Scientist: The target is thioredoxin from Sporosarcina: MGELRQVSKEDFNNEVLNSKVPVVIDFTTDGCGPCELIVPILKDIDEKYTGKLKIIQHNVDLDDLMNEANDHVKTYDVMGFPTIVIVKDGKAVDNILGIYDQEEIERRVQQVL

The starting antibody Fv, with each chain numbered sequentially, is: VH: QVQLVQSGAEVKKPGSSVKVSCKASGGSFGNSPVSWVRQAPGQGLEWMGWILPFNGKTNYAQKFQGRVIITADESSNTAYMELNSLKSEDTAVYYCAKNKEDEDGWIFFLPFTPLEIWGQGTMVTVSS VL: DIVLTQTPLSLPVSLGDQASISCRSSQSLVYSEGINGLHWYLQKPGQSPKLLIYKASNRASGVPDRFSGSGSGTDFTLKISRVEAEDLGVYFCSQNKSFQPVTFGAGTKLELK

Modelled complex:
Amino acid sequence: MGELRQVSKEDFNNEVLNSKVPVVIDFTTDGCGPCELIVPILKDIDEKYTGKLKIIQHNVDLDDLMNEANDHVKTYDVMGFPTIVIVKDGKAVDNILGIYDQEEIERRVQQVL
Amino acid sequence: QVQLVQSGAEVKKPGSSVKVSCKASGGSFGNSPVSWVRQAPGQGLEWMGWILPFNGKTNYAQKFQGRVIITADESSNTAYMELNSLKSEDTAVYYCAKNKEDEDGWIFFLPFTPLEIWGQGTMVTVSS
Amino acid sequence: DIVLTQTPLSLPVSLGDQASISCRSSQSLVYSEGINGLHWYLQKPGQSPKLLIYKASNRASGVPDRFSGSGSGTDFTLKISRVEAEDLGVYFCSQNKSFQPVTFGAGTKLELK
């Protein structure tokens, strides 16, 4: 099990829209203690579903948002942190705001496989 | 359910300052932004700015930049709006409002969501 | 700033009438495909504003289904299928589609004939 893939605002669309498998996007921001609680869950899911889905983290700089230098938050209707967005075939199909246990996150992932 | 209770009505003279408080109860305070919106008598709503209490970051409407100071005190679950150099046209009801309520305190809401929870309003009258 | 123009400014009705209120924006309020940053509030006499509709067409919790919102881009409509006495007051549209200043329409007063 390795670290989750970190994806910059510049690489985001390529990593998400060009994926041949569903993409699970972990939207986080610096200083968000709750955001760290889902990381072990996502690492386990990443290992368990190798080759069937792609998990990335996108760390949102709040100053970028205020300066309109990162549009992904609006594009994917992210209203807060942590948020998991699931994208399939270039379309957002799920938006999971807040903290959930692994059973619930896995259930929602299974619905898109 | 989160409730927002504001400080009482104030009568002020031109050139003075006012500081209105907004206390949150029944829910989380620090992870949800607080906005201030005012309404002059018989007029519409005017957004003044917001604060993110967890880190103190603010954004002010340009009209109020330099006159408004929005602060928050997480230990008392209270936000404050201070408006300086008061003029008669500042006579209005001042509302605090919160975006989405965070039931568990584990969600850091962005300030771009609609304003769901409103305080009762504070009348500020500016007259000689 | 984004200017929101509401029409009519006053809407006299009888109880049981249908009511329709328009909000037109000086700029497109599209966040992303199918998502518009336009919201509707009701302010009853002597009360604070209350959220009715968010993102153009979604009813807030506890809002009766006689309220509906529609529209996209620059033109939005709030409809009330059968006006009840509790619906009287001033209706405001509001936008916050980006990091520009939040703005409100001037309001539409729904009142008895």

Colleague: Every structure and binding outcome here comes from prediction, not measurement.

Scientist: I'll mark the heavy and light chains H: and L:, leaving target residues unprefixed. Is the binder improved by H:K57N?

Colleague: It appears not; predicted binding worsens. In CDR-H2, H:K57 forms a salt bridge with D63 and lies against M66. Asparagine cannot be placed reliably, but it is shorter and uncharged, so losing the salt bridge is a likely cause. The starting design remains our template.

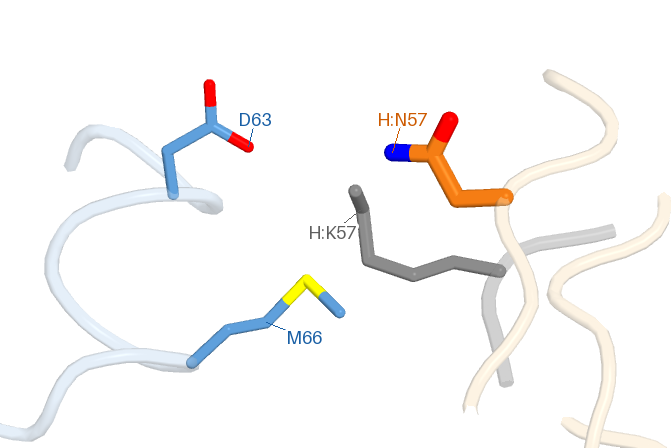
H:K57N beside D63 and M66, with the old side chain gray, the new one orange and target residues blue. These views use one predicted model apiece and draw its polar contacts as dashes; the discussion ignores those that don't recur across predictions.

Scientist: How does H:F112L/L:Q100K affect the favourability of binding?

Colleague: It is essentially unaffected in the prediction, so the template stays. The CDR-H3 leucine reaches M79, where phenylalanine had no stable contact, and the CDR-L3 lysine trades a faint touch on E68 for contact with N67. Possibly offsetting this, H:W106 leaves L37 and H:F108 loses its backbone hydrogen bond with F81.

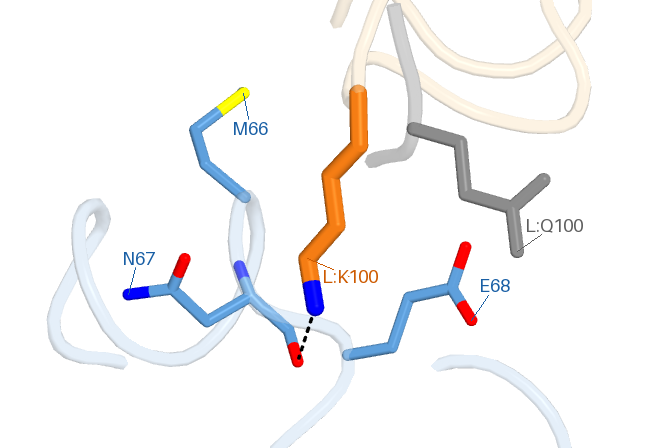
L:Q100K near M66, N67 and E68, with the old binder overlaid on the new pose.

Scientist: In short, what is the expected effect of H:P111F?

Colleague: It is expected to enhance binding, and it joins the template. The CDR-H3 proline had no lasting contact. Phenylalanine settles against V73, V78, M79, G80 and F81, and its backbone hydrogen-bonds with M79. Covering this largely hydrophobic patch probably helps, as may freeing the backbone from proline's ring. H:F108 also gains G31, and L:S32 hydrogen-bonds to D77.

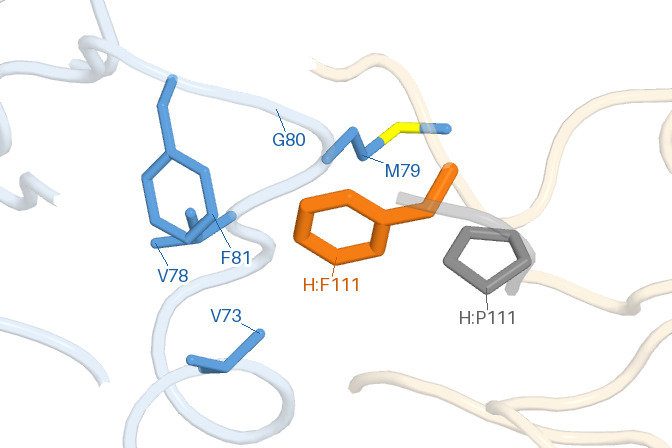
H:P111F with V73 and the V78 to F81 stretch.

Scientist: True or false: H:F54W/H:F111L would cost some binding.

Colleague: False; predicted binding is retained, and the template stands. In CDR-H2, H:F54 rested on G31 and L62, whereas tryptophan only grazes L62. H:L111 keeps just M79, including the backbone bond, while L:Y31 gains a hydrogen bond to the V73 backbone. That suggests a ring at H:111 is dispensable, at least in this combination.

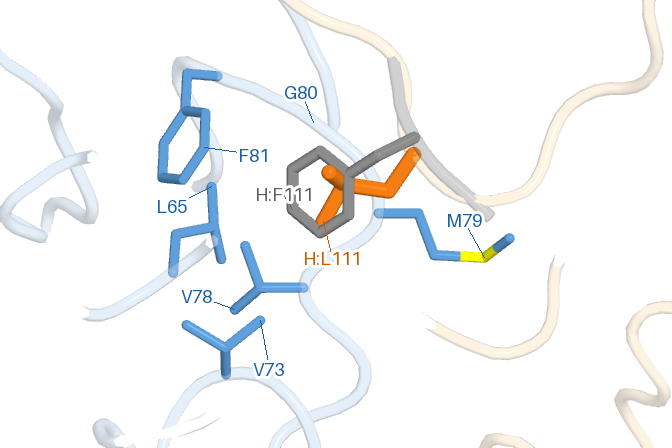
H:F111L among L65, V73 and V78 to F81.

Scientist: Should I worry that H:W106I might wreck binding?

Colleague: No, it seems to leave predicted binding alone. This CDR-H3 tryptophan leans on I99; isoleucine keeps that contact and adds G98, while H:K57 settles against D63. A smaller hydrophobic side chain apparently suffices, but the template keeps tryptophan.

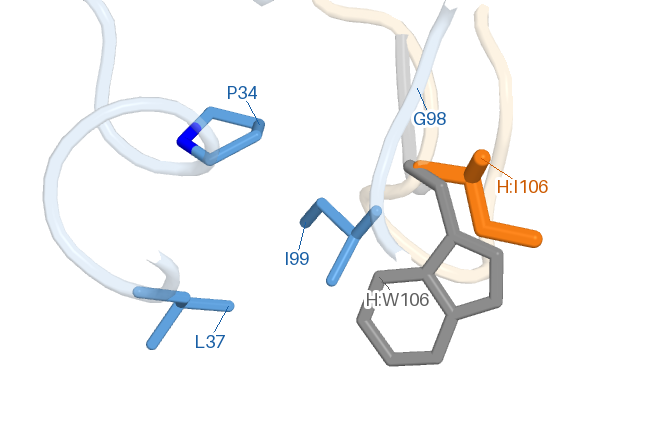
H:W106I near P34, L37, G98 and I99.

Scientist: I only have budget for improvements. Does H:F108Y/H:F111Y qualify?

Colleague: It doesn't; computed binding goes down. In CDR-H3, H:Y108 holds C32 and F81 but gives up T29, G31 and P34. H:Y111 gains L65 and a hydrogen bond to the V78 backbone, but loses G80, F81 and the M79 backbone bond. H:F109 also stops packing against L62 and F81. The added hydroxyls may unsettle this mostly nonpolar cluster, though neither can be blamed alone.

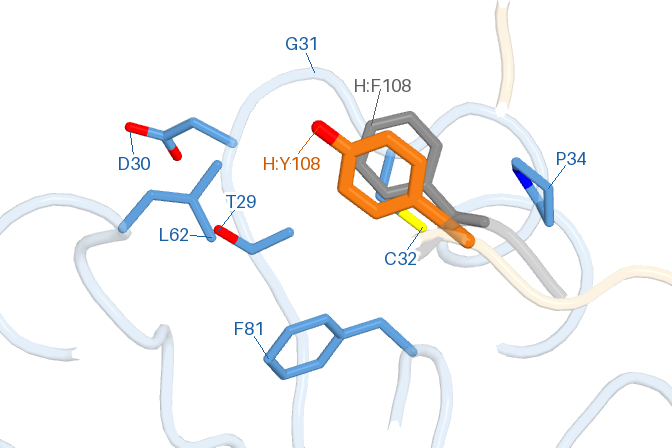
H:F108Y with T29 to C32, P34, L62 and F81.

Scientist: Does H:F111W/L:Y31H improve the binder?

Colleague: It appears not; predicted binding hardly changes, so neither is kept. Tryptophan preserves the phenylalanine's contacts, adding L65 and a hydrogen bond to the V78 backbone. The CDR-L1 histidine keeps M79 and adds D77, while H:F108 loses G31. The patch seems to accommodate a larger ring, but extra contacts need not bring a gain.

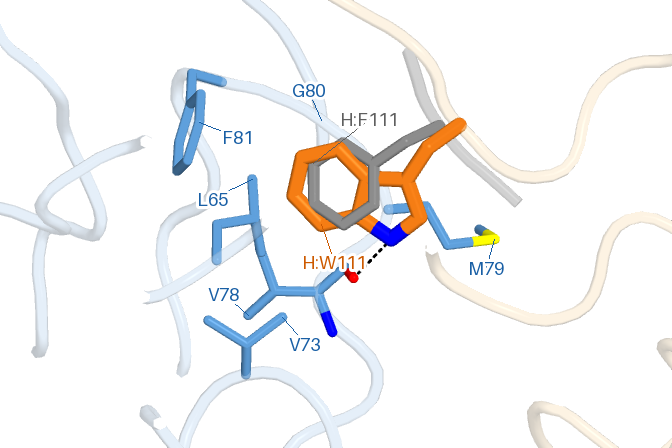
H:F111W against L65, V73 and V78 to F81.

Scientist: What happens to the favourability of binding with H:F109H?

Colleague: It goes down in the prediction. H:F109, in CDR-H3, contacts L62 and F81 and shares a backbone hydrogen bond with F81. Histidine merely brushes M79, and neighbouring H:F108 loses G31, C32 and P34. A smaller, more polar ring probably supports this hydrophobic stretch less well, and phenylalanine stays.

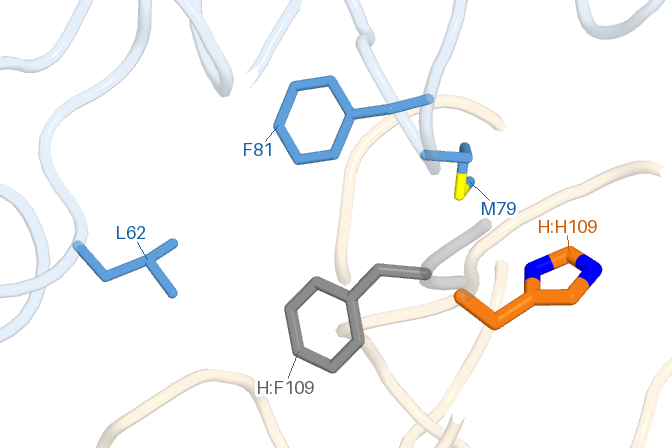
H:F109H near L62, M79 and F81.

Scientist: Briefly, what should I expect from L:F99L?

Colleague: It is expected to enhance binding and is carried forward. The CDR-L3 phenylalanine touched L65 and M66 on a target helix; leucine touches only M66. H:F109 loses L62, but H:N59 gains M66, H:L110 gains L97, and L:Q100 hydrogen-bonds to the M66 backbone. Less bulk may let the surrounding residues seat better.

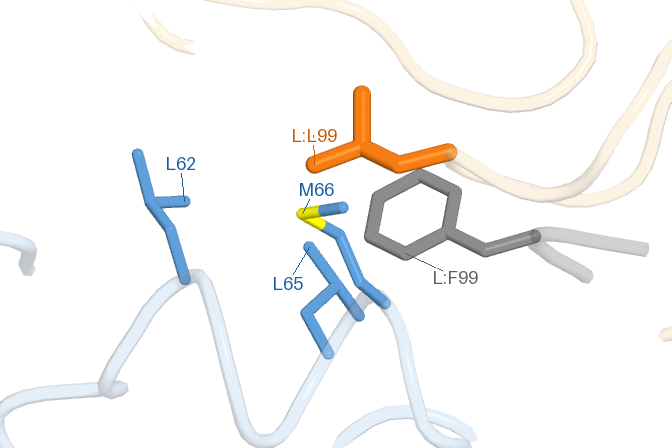
L:F99L beside L62, L65 and M66.

Scientist: True or false: H:W106I/H:T113L would weaken binding.

Colleague: False; it gains predicted binding, and both enter the template. H:I106 keeps the I99 contact and adds a backbone hydrogen bond there. At H:113, also in CDR-H3, neither residue steadily touches the target. H:W106I alone was neutral on an earlier template, so the gain may involve an indirect effect of H:L113 or the changed background.

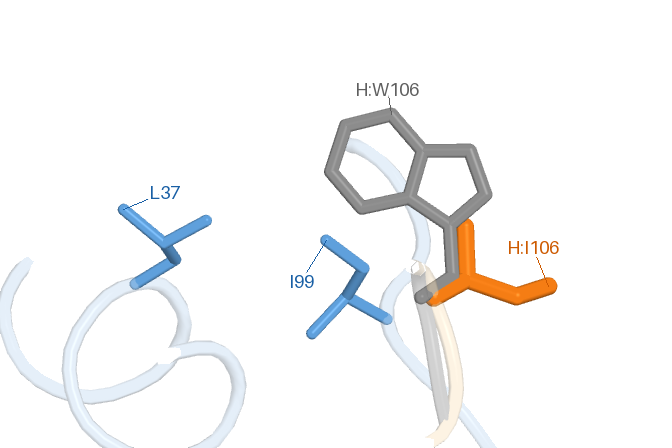
H:W106I with L37 and I99.

Scientist: I'm worried about H:L52R/H:G105S/H:I107L/L:I35L. Should I be?

Colleague: Yes, binding is predicted to worsen greatly, so all are discarded. In the template, H:L52 skims L62, H:G105 skims P34 and I99, H:I107 rests on L97, and L:I35 on M79. None of the replacements has a dependable position, so contacts cannot explain the drop. A charged arginine near nonpolar L62 is only one suspect.

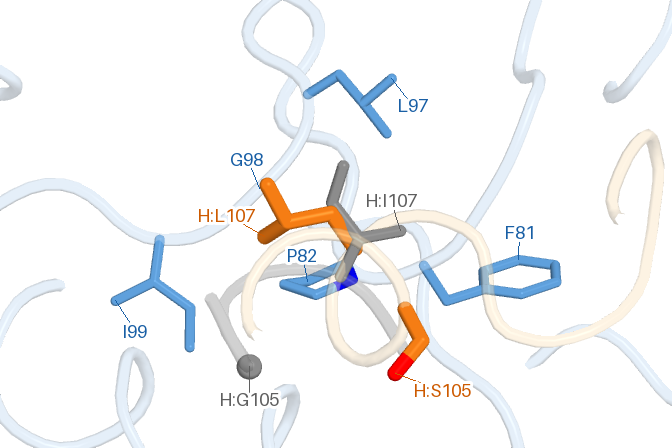
H:I107L/H:G105S near F81, P82 and L97 to I99.

Scientist: Does H:N55I/H:I107T/H:L110V/L:Q100K earn a place in my budget?

Colleague: It qualifies; modelled binding goes up, making this the template. In CDR-H2, H:I55 meets G31, where asparagine only grazed L62. The smaller H:T107 and H:V110 both retain L97. L:K100 gives up glutamine's contact with E68 and hydrogen bonds to the L65 and M66 backbones, just brushing M66 and N67. H:F109 gains L65 but loses F81, backbone bond included, and L:S32 loses its D77 bond. With so many losses, the contacts don't readily explain the gain.

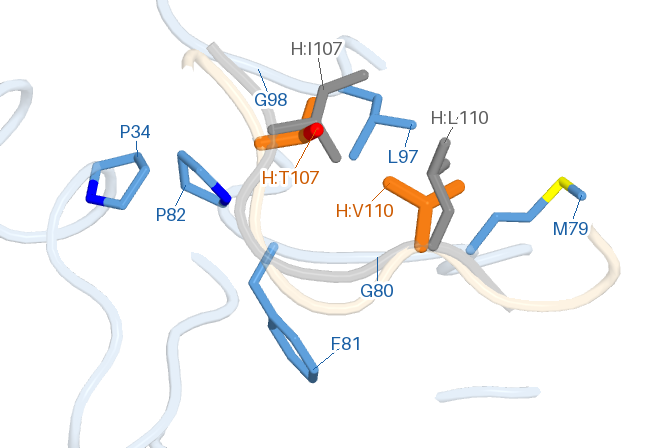
H:I107T/H:L110V with P34, M79 to P82, L97 and G98.

Scientist: Is the binder improved by H:I106V/H:F109W/H:F112S/L:L99M?

Colleague: It appears not; predicted binding worsens sharply. H:V106 adds P34 but loses the I99 backbone bond. H:W109 leaves L62 and L65, scarcely reaching M79 and G80, and H:S112 lets go of M79. L:M99 exchanges L65 and M66 for a backbone hydrogen bond to E68. L:K100 gains N67, but H:I55 and L:Y31 lose contacts. Lost hydrophobic packing is a plausible cause, though no single mutation is isolated.

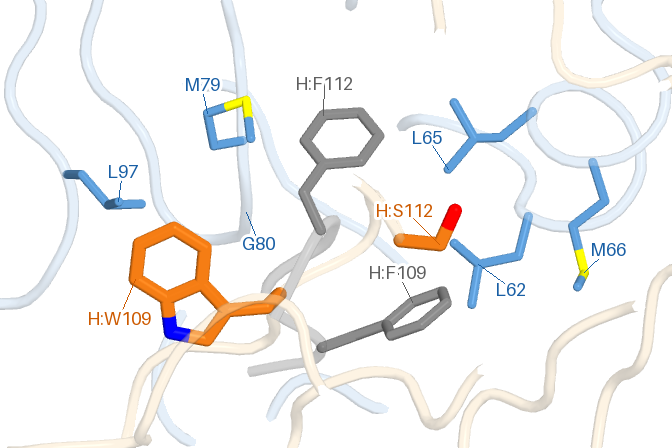
H:F109W/H:F112S among L62, L65, M66, M79, G80 and L97.

Scientist: How is the favourability of binding affected by H:F108N?

Colleague: It falls steeply in the prediction. Phenylalanine covers T29, G31, C32, P34 and F81, with a backbone bond to F81. Asparagine sits by L97 and G98 instead. H:F109 leaves L62 to take over C32, P34 and the F81 bond, while H:I106 loses its I99 bond and H:T107 loses L97. The loop seems to shift to refill a site that a small polar residue cannot satisfy. The template keeps phenylalanine.

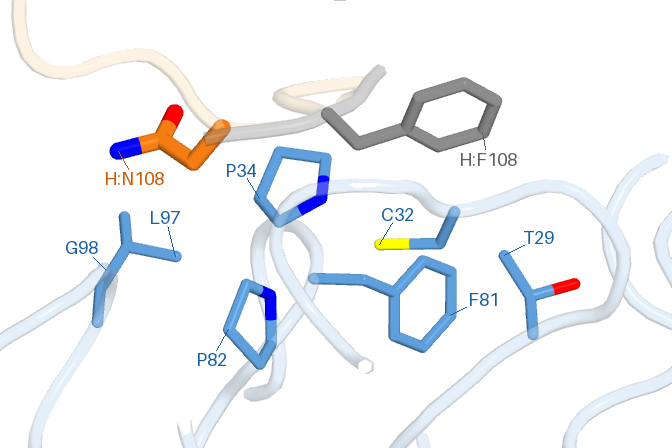
H:F108N with T29, C32, P34, F81, P82, L97 and G98.

Scientist: What is the expected effect of L:L99I?

Colleague: It is expected to diminish binding, so leucine stays. In this template leucine touches both L65 and M66; isoleucine keeps only L65, and L:Y31 loses its bond to the V73 backbone. Since leucine also outperformed phenylalanine, shape probably matters here beyond hydrophobicity, with isoleucine branching closer to the backbone.

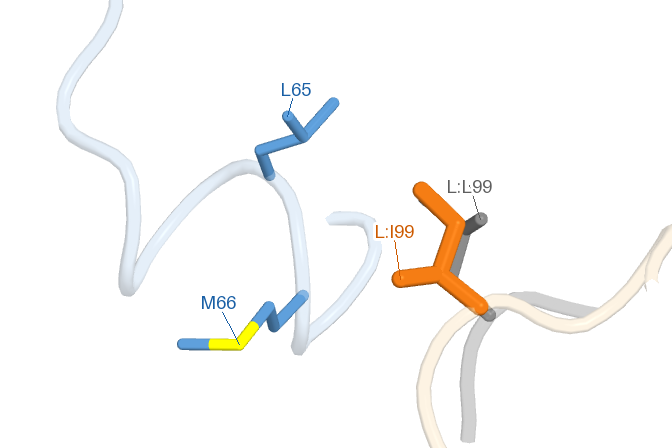
L:L99I beside L65 and M66.

Scientist: True or false: H:G105V/L:G37A would cost some binding.

Colleague: False; it is predicted to gain binding, and both are kept. The CDR-H3 glycine hardly reached P34, whereas valine lies against G98 and Y100. H:I106 gains P34, though L:Y31 loses D77 and its V73 bond. L:37, in CDR-L1, makes no consistent contact either way. Valine's added nonpolar surface may help, but replacing either glycine could also stiffen a loop.

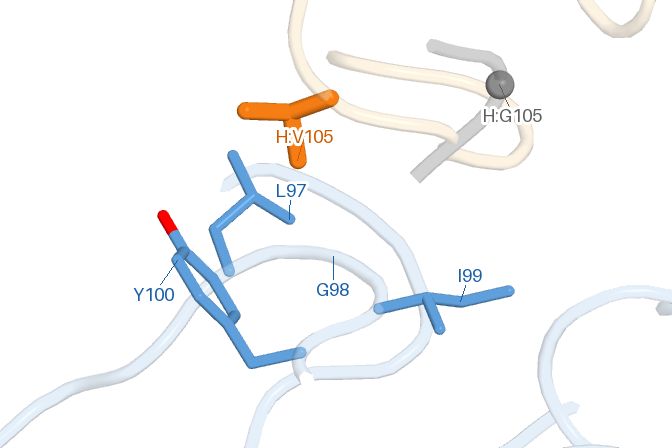
H:G105V near L97 to Y100, with the old binder overlaid on the new pose.

Scientist: Which design is best overall?

Colleague: That last template, predicted to bind far better than the start, with a confidently modelled interface. It carries H:N55I/H:G105V/H:W106I/H:I107T/H:L110V/H:P111F/H:T113L and L:G37A/L:F99L/L:Q100K: VH: QVQLVQSGAEVKKPGSSVKVSCKASGGSFGNSPVSWVRQAPGQGLEWMGWILPFIGKTNYAQKFQGRVIITADESSNTAYMELNSLKSEDTAVYYCAKNKEDEDVITFFVFFLPLEIWGQGTMVTVSS VL: DIVLTQTPLSLPVSLGDQASISCRSSQSLVYSEGINALHWYLQKPGQSPKLLIYKASNRASGVPDRFSGSGSGTDFTLKISRVEAEDLGVYFCSQNKSLKPVTFGAGTKLELK

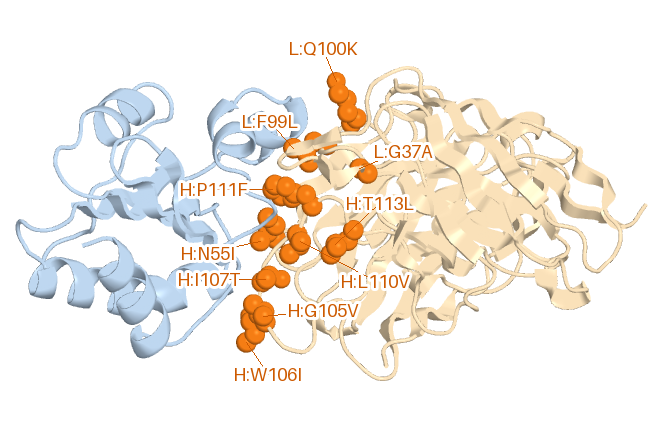
The final complex, with the target pale blue, the binder pale orange and side chains that differ from the start as orange spheres.

Scientist: So what does this target want from a binder?

Colleague: The predictions favor a largely hydrophobic CDR-H3 with backbone hydrogen bonds to M79, F81 and I99. Phenylalanine suits H:108, over C32, P34 and F81, and H:109, against L62 and L65. H:111 favors a sizeable hydrophobic residue by M79: phenylalanine beats proline, while leucine and tryptophan are tolerated in combinations. Compact branched residues at H:105 to H:107 and H:110 cover L97 to Y100, though their individual benefits are unresolved. Along the helix, the predictions favor lysine at H:57 for D63 and leucine at L:99.

They argue against removing that lysine's charge, putting polar residues at H:108 or H:109, and treating leucine and isoleucine as interchangeable at L:99. Paired tyrosines at H:108 and H:111 are also disfavored, despite offering a new hydrogen bond.